# A nanobody against a bdelloid ubiquitin-like domain

The target is a ubiquitin-like domain-containing protein from Bdelloidea.

Target sequence: MSSKMHFLKLQIQYGGDVNELILSTNSSDPTVQELQQHIEKQLNIPTEVQRIMFKGQNLHEKPEGKLRRYGITNASLIRVVGRKQPIRR

Starting nanobody, numbered sequentially along the chain: QVQLVESGGGLVQAGGSLRLACIASGRTFSLYNMAWFRQAPGKEREFVAAIYWNGDFTYYGESVKGRFTISRDNAKNTVYLQMNRLKPEDTAVYFCAARVRSGGISINPGSYDFWGQGTQVTVSS

The two are predicted to dock like this:
């Protein structure tokens, strides 16, 4: 077990797709902004267009907010809306 | 091609339990995320439960959460649905479905590429 790395396992619902997101941080109580950064990396949705909801609460409006304040724990279901960045090849 | 065959359906009284199985053949089972859907007469297919290819993530429809358990045994190419505390509204044909693991899991039937023919579950009051 890493004494400096914390893991929060979340369920991310995007449209009809539900997948696990592992939020790895150096804090036991990560911020909404840290969640947004992980979502951007995994889903390719820029943080500035993300709408993030948990139990009717809009998390994206307060990026500095701590996830535990909203009652988010392991297996919490987070709903995400936002337009993915186009991938050019 | 993967072929999926469900079994374990039947008639059971309310409050009872059943265990469904779905055996996969034709391709490597660990390539697939697996799901159960159900369809009652006159209704659309409803998502029941899904499980990652490696078994490390499961997801349940709201109406069955806490009562049903999905699991898989990759050595036996089998996915299971343990159904406890059954209710008459659980009566339906239950279908096994597969989606390539890179796609994740989905509550939408249209996201799944391979389907079994279904097994009937009837819960009497």
């Amino acid at each position: 077990m890493s004494s400096k790395m914390h893991f929060l396992k979340l369920q991310i619902q995007y449209g009809g797709d539900v997948n696990e997101l592992i939020l790895s941080t150096n804090s036991s109580d990560p911020t909404v902004q840290e969640l947004q950064q992980h979502i951007e990396k995994q889903l390719n949705i820029p943080t500035e267009v993300q709408r993030i909801m948990f139990k009717g609460q809009n998390l994206h409006e307060k990026p500095e907010g701590k996830l535990r304040r909203y009652g988010i724990t392991n297996a919490s279901l987070i709903r995400v809306v936002g337009r993915k960045q186009p991938i050019r090849r | 091609q993967v072929q999926l065959v469900e079994s374990g359906g039947g008639l059971v009284q309310a409050g009872g339990s059943l265990r469904l199985a779905c055996i996969a053949s034709g391709r490597t089972f660990s390539l697939y995320n697996m799901a159960w859907f159900r369809q009652a007469p006159g209704k659309e297919r409803e998502f029941v439960a899904a499980i990652y290819w490696n078994g490390d993530f499961t997801y349940y429809g709201e109406s069955v959460k806490g009562r049903f358990t999905i699991s898989r045994d990759n050595a036996k190419n089998t996915v299971y649905l343990q159904m406890n505390r059954l209710k008459p509204e659980d009566t339906a044909v239950y279908f096994c479905a597969a989606r390539v693991r890179s796609g994740g899991i989905s509550i939408n039937p249209g996201s799944y590429d391979f389907w079994g023919q279904g097994t009937q579950v009837t819960v009497s009051s």

Every structure and outcome here is a computer prediction, and none has been checked by experiment.

## Where CDR2 and CDR3 meet the target

We begin with three mutations in the nanobody: Y52->D, S106->L and N108->D. In CDR2, Y52 hydrogen-bonds to target N19 and the backbone of target E20. In CDR3, S106 hydrogen-bonds to the backbone of target G16, which N108 only grazes. The modelled interaction gets weaker, so the starting sequence remains our working design. The mutant has no reliable placement on the target. Lost hydrogen bonds could be responsible, as could new acids near target D17 and E20, but we cannot separate these effects.

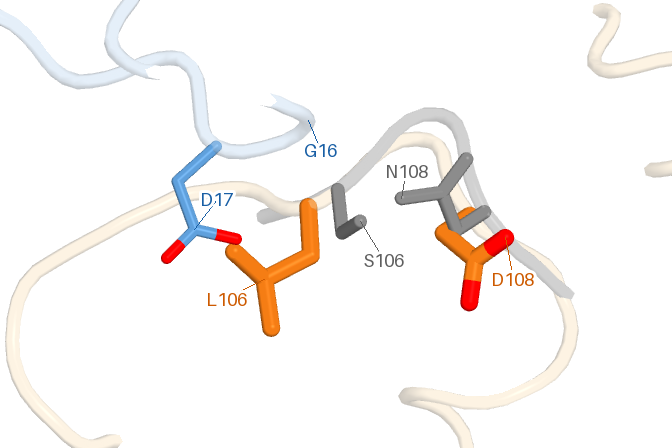
S106->L and N108->D, overlaid on the earlier pose near target G16 and D17, with old side chains in gray, new ones in orange and target residues in blue. In every panel, a dashed line is a polar contact in that particular model; only those that persist from model to model count as bonds in the text.

Next is F57->L alone. This CDR2 phenylalanine lies against target Q11, V18, N19 and E20. The mutant comes out behind in the prediction, with its position on the target uncertain. Leucine is also hydrophobic, but probably cannot cover this stretch of strand surface as a broad, flat ring does.

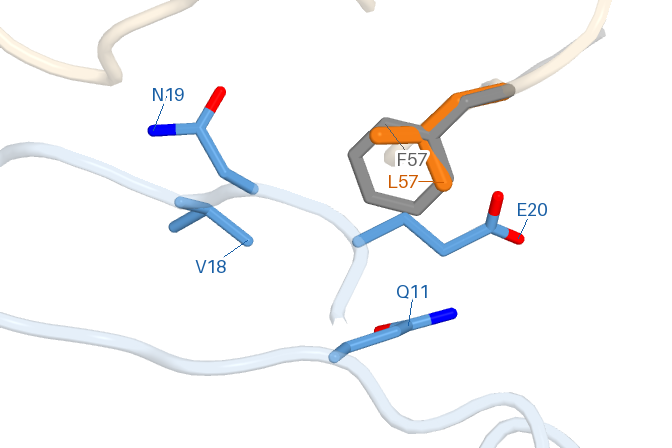
F57->L, overlaid on the earlier pose beside target Q11, V18, N19 and E20.

Now consider S106->H, replacing the serine that bonds to the backbone of target G16. The modelled interaction weakens, and no clear binding mode emerges. Histidine can form hydrogen bonds too, but its ring may be too large this close to the target's main chain.

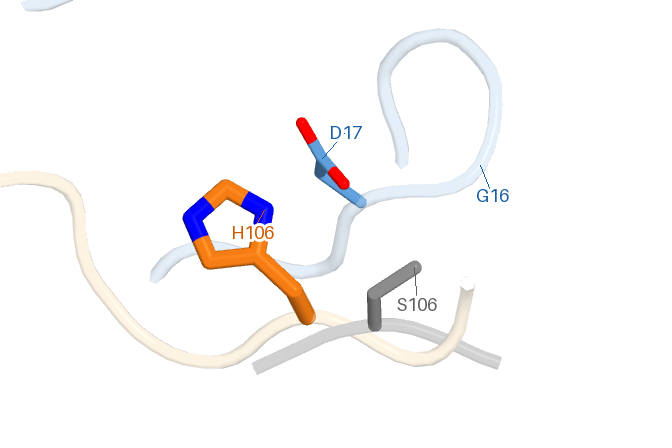
S106->H with target G16 and D17.

We then pair N54->D with I105->V. N54 has no lasting contact with the target, while I105 rests on target V18 and shares a backbone hydrogen bond with it. This pair falls behind in the prediction and does not dock convincingly. Valine keeps the same backbone and N54 has little to lose, so the contacts offer no clear explanation.

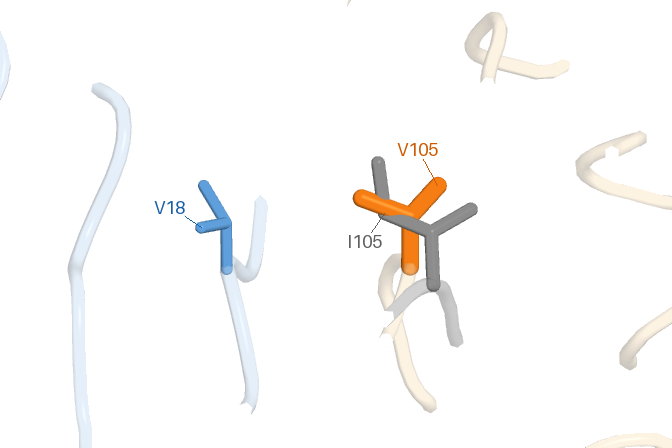
I105->V with target V18.

Y52->I and S106->Y together replace the side chains that hydrogen-bond to target N19 and E20, and to target G16, respectively. The modelled interaction is weaker, and the pose is unresolved. Isoleucine has no polar group to offer, and tyrosine may crowd position 106, though either mutation could account for the result.

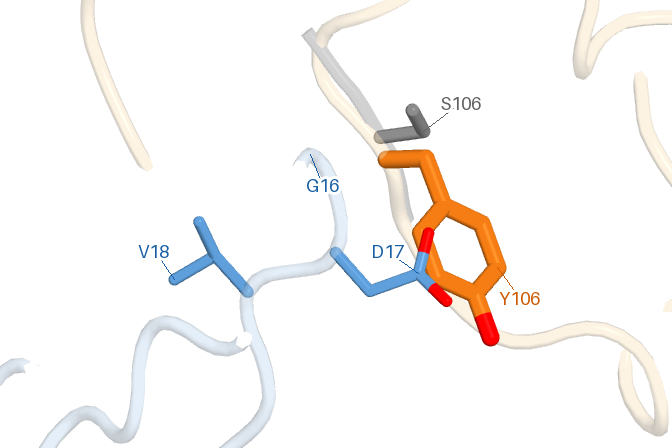
S106->Y, overlaid on the earlier pose near target G16, D17 and V18.

## The surface around target Q11 and V18

The next mutant combines Y59->F with I105->V. Y59 sits against target Q11 and V18, and I105 meets V18 through both side chain and backbone. The modelled interaction gets stronger, and this becomes the working design.

F59 now touches target Q13, V18 and L77, while V105 retains the contacts isoleucine had. The whole nanobody shifts. Y52 trades its hydrogen bond with target N19 for one with Q11, against which it also packs. D56 gains a salt bridge to target K9, and F57 leaves target N19 and E20. Losing the hydroxyl may let ring 59 settle against the hydrophobic V18 and L77, but with two mutations we cannot assign the credit.

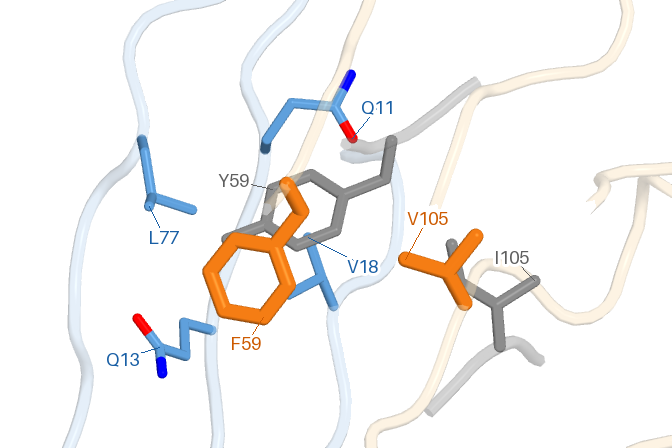
I105->V and Y59->F with target Q11, Q13, V18 and L77.

On this background we try N54->W, at a position that still has no steady partner on the target. The mutant comes out far behind in the prediction, without a dependable pose. No lost contact explains this. Perhaps the large indole gets in the way of the target or distorts CDR2.

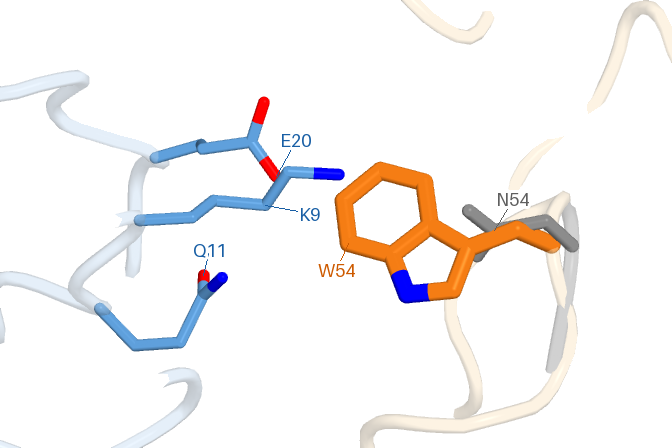
N54->W, overlaid on the earlier pose near target K9, Q11 and E20.

Take Y52->S, F57->V and I107->Q together. Y52 bonds to and leans on target Q11, F57 covers target Q11 and V18, and I107 rests on target G16, with a hydrogen bond between their backbones. The modelled interaction gets much weaker, and the nanobody finds no definite place. Removing two rings and making I107 polar plausibly strips away too much packing.

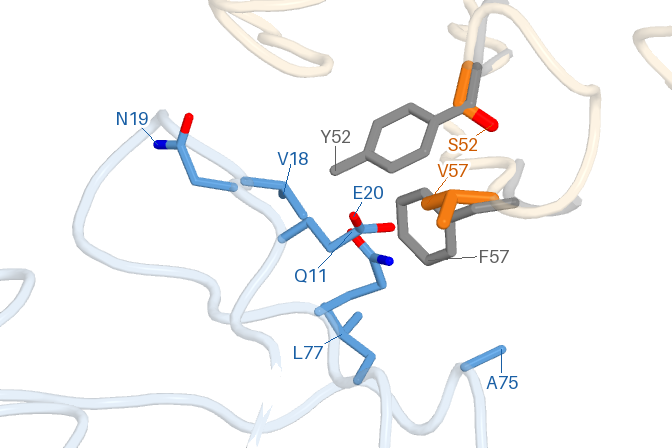
F57->V and Y52->S, overlaid on the earlier pose near target Q11, V18, N19, E20 and L77.

With F59->S, we change only the ring that touches target Q13, V18 and L77. The prediction puts this mutant far behind and cannot place it with confidence. A small polar serine would leave that patch uncovered, which suggests that position 59 needs hydrophobic bulk.

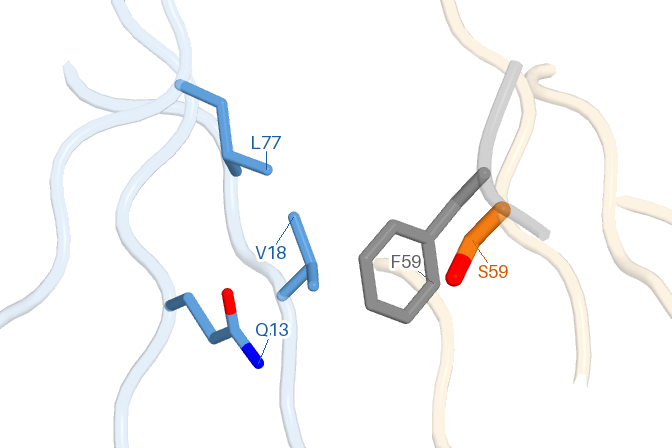
F59->S with target Q13, V18 and L77.

## Along the strands, from target G16 to K9

Back in CDR3, we make S106->H and I107->H. In the working design, S106 hydrogen-bonds to target D17, and I107 holds target G16 through packing and a backbone bond. The modelled interaction weakens sharply, leaving the arrangement of the two proteins in doubt. Histidine at 106 was already unfavorable alone, so this tells us little about 107 itself.

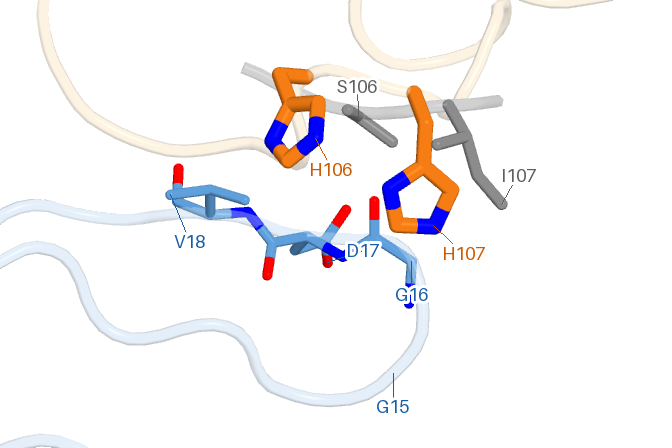
S106->H and I107->H, overlaid on the earlier pose near target G15, G16, D17 and V18.

D56->E lengthens an acid that forms a salt bridge with target K9 and also sits near the like charge of target E20. The mutant lands far behind in the prediction, with no trustworthy pose. The extra methylene might misalign the bridge or bring the charge closer to E20. Keeping the charge does not guarantee keeping the geometry.

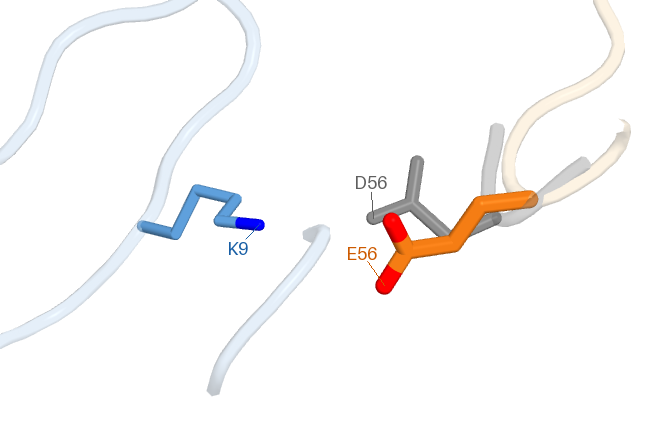
D56->E with target K9.

Next come Y52->L and F57->H. Both original rings touch target Q11, with Y52 hydrogen-bonding to it and F57 also reaching target V18. The modelled interaction is much weaker, and the docking is uncertain. Leucine cannot make the hydrogen bond, and histidine is smaller and more polar than phenylalanine, so both may contribute.

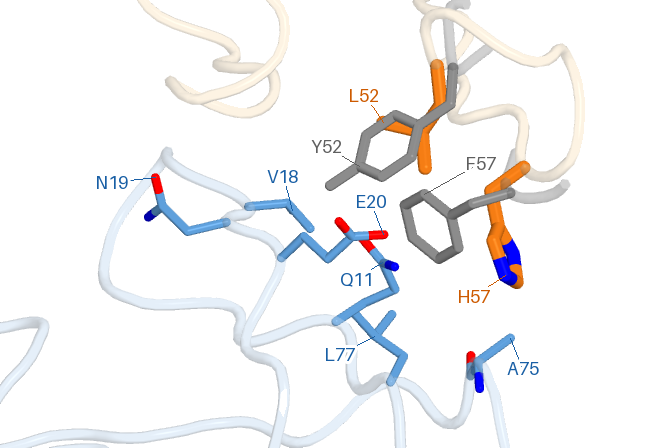
F57->H and Y52->L with target Q11, V18, N19, E20 and L77.

Another pair is Y52->Q with S111->F. Y52 is the partner of target Q11, while S111 in CDR3 only brushes target D17. In the prediction this mutant trails by a wide margin and never settles into a clear pose. Glutamine may be a poor substitute for the ring's packing, or phenylalanine may crowd the region around D17.

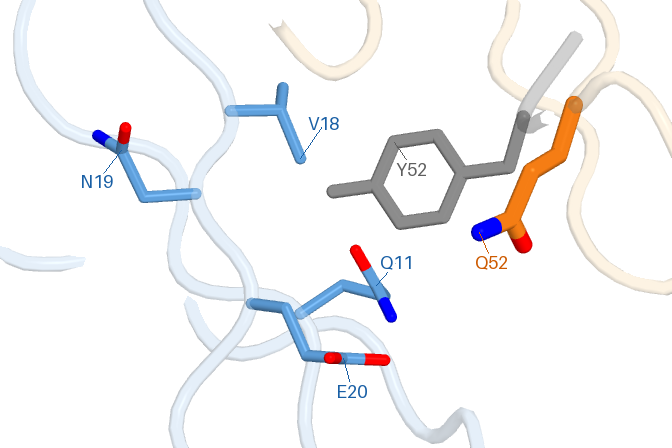
Y52->Q with target Q11, V18, N19 and E20.

V105->R changes the residue that lies on target V18 and bonds to its backbone. The modelled interaction gets far weaker, with no well-defined complex. Isoleucine and valine are both compact, hydrophobic and suited to strand-like pairing. A long, charged arginine probably fits this spot badly, even with target D17 nearby.

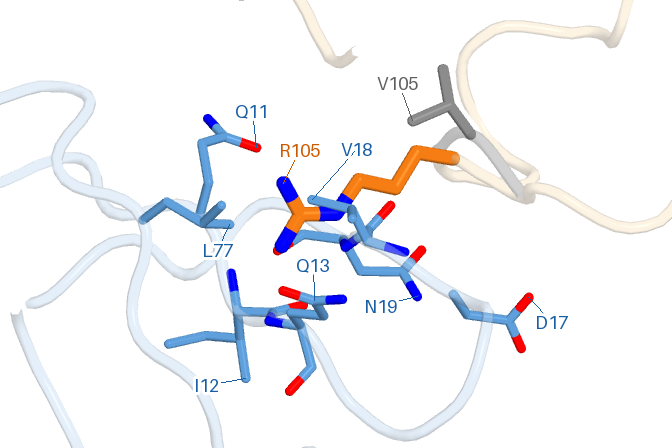
V105->R, overlaid on the earlier pose near target Q11, Q13, D17, V18, N19 and L77.

## CDR3 beside target G16 and D17

Now S106->G removes the side chain that hydrogen-bonds to target D17. The mutant comes out ahead in the prediction, and we carry it forward as the working design.

G106 makes only light contact with target G16 and D17, and the pose moves again. F57 regains target N19 and E20, and F59 picks up target Q11. Meanwhile, Y52 lets go of Q11, and D56 loses its salt bridge to target K9. Glycine's small size and flexibility may let CDR3 seat itself in a way that suits both phenylalanines. That would fit with leucine, histidine and tyrosine at 106 appearing only in mutants that fell behind.

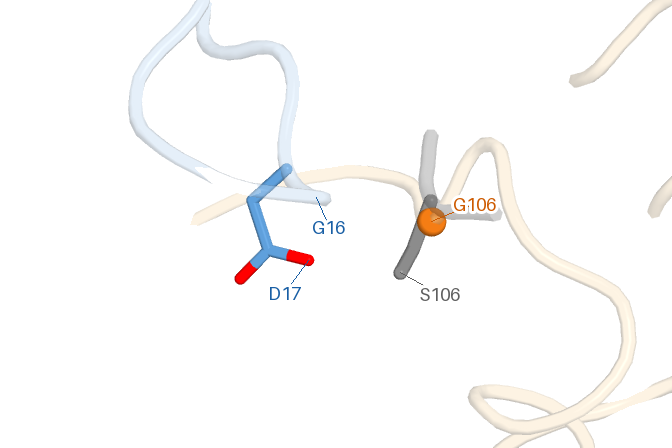
S106->G with target G16 and D17.

We follow with R99->H and G103->N. R99 forms a salt bridge with target D17, and G103 just skims target N19. The modelled interaction becomes much weaker, and no credible pose remains. Histidine is shorter than arginine and mostly neutral, so a lost bridge is a likely cause, although asparagine could also disturb a loop shape that depends on glycine.

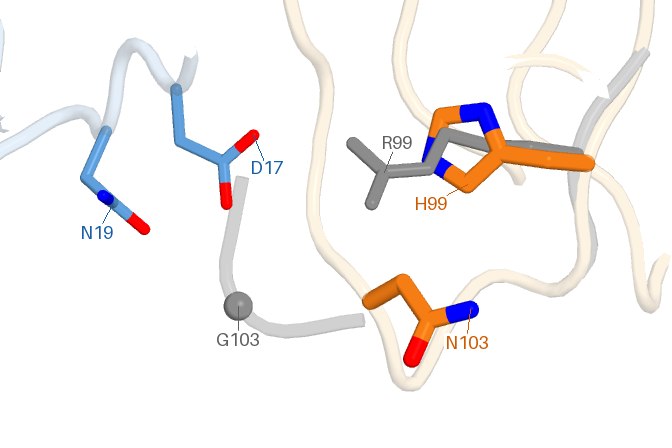
R99->H and G103->N, overlaid on the earlier pose near target D17 and N19.

N108->L replaces an asparagine that has only marginal contact with target G16. The modelled interaction strengthens, and the leucine joins the working design. L108 now packs against G16. Because glycine has no side chain, it leaves a flat stretch of backbone accessible, and a hydrophobic side chain plausibly covers this better than a polar amide.

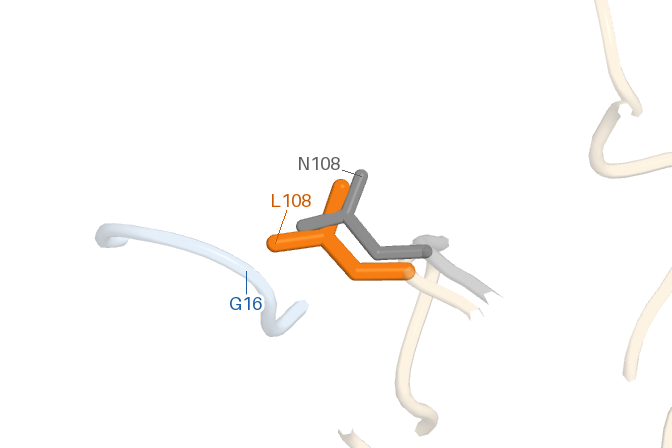
N108->L with target G16.

## The CDR2 edge near target E20

Here we combine Y52->R, N54->D and D56->G. By now Y52 only grazes target N19 and E20, N54 has no stable contact, and D56 lightly touches target E20. The prediction puts this mutant ahead, and the working design takes all three mutations.

R52 and G56 sit at the fringe of E20, and D54 still has no steady partner, so direct contacts do not explain the gain. Adding a positive charge and removing an acid near E20 may improve the local electrostatics, though no new salt bridge appears and no mutation is isolated. Note that these positions are changed after Y52 and D56 have already lost their bonds to the target.

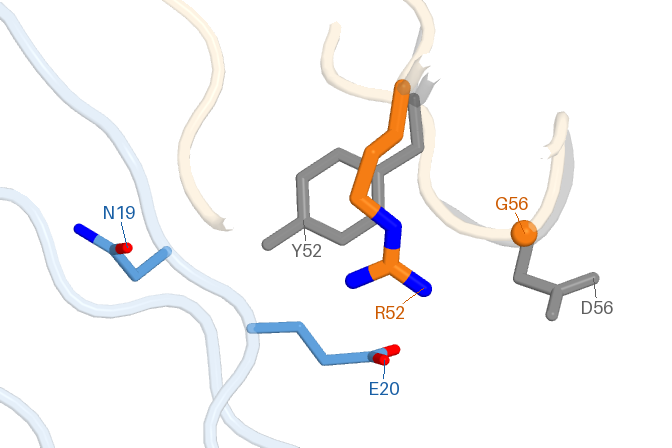
Y52->R and D56->G with target N19 and E20.

## The interface as a whole

That mutant is the best design overall, carrying Y52->R, N54->D, D56->G, Y59->F, I105->V, S106->G and N108->L. It comes out far ahead of the starting nanobody in the prediction, with a moderately confident interface.

Final sequence: QVQLVESGGGLVQAGGSLRLACIASGRTFSLYNMAWFRQAPGKEREFVAAIRWDGGFTFYGESVKGRFTISRDNAKNTVYLQMNRLKPEDTAVYFCAARVRSGGVGILPGSYDFWGQGTQVTVSS

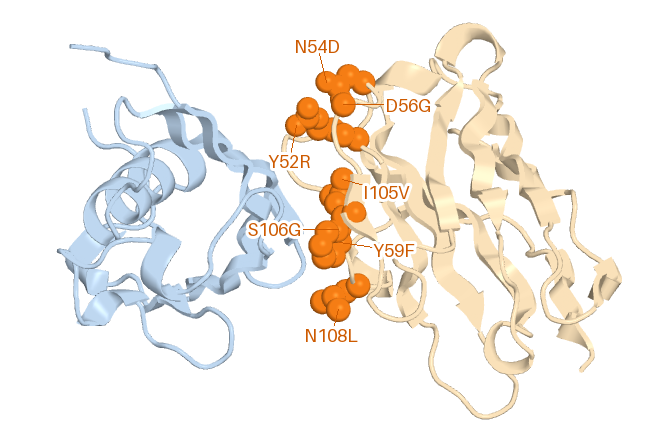
The final complex, with the target in pale blue, the nanobody in pale orange and the side chains that differ from the start as orange spheres.

So what does this target want? The predictions favor a CDR3 that runs along target G16 to N19, using the backbones of G104, V105 and I107 to hydrogen-bond to N19, V18 and G16, respectively. They favor compact hydrophobic residues at 105 and 107, with I107 also packing on target Q13, G16 and V18. Glycine suits 106, leucine at 108 covers target G16, and arginine at 99 pairs with target D17.

In CDR2, the predictions favor two aromatic rings: F57 across target Q11, V18, N19 and E20, and F59 on target Q11, V18 and L77. Positions 52, 54 and 56 end up peripheral, and arginine, aspartate and glycine there are supported only as a set.

The predictions argue against shrinking either ring, putting arginine at 105, adding bulk at 54 or 106, and lengthening the acid at 56 while it bridges to target K9. They also suggest rechecking each residue's contacts whenever the pose shifts, because a side chain that anchors one arrangement can be expendable in the next.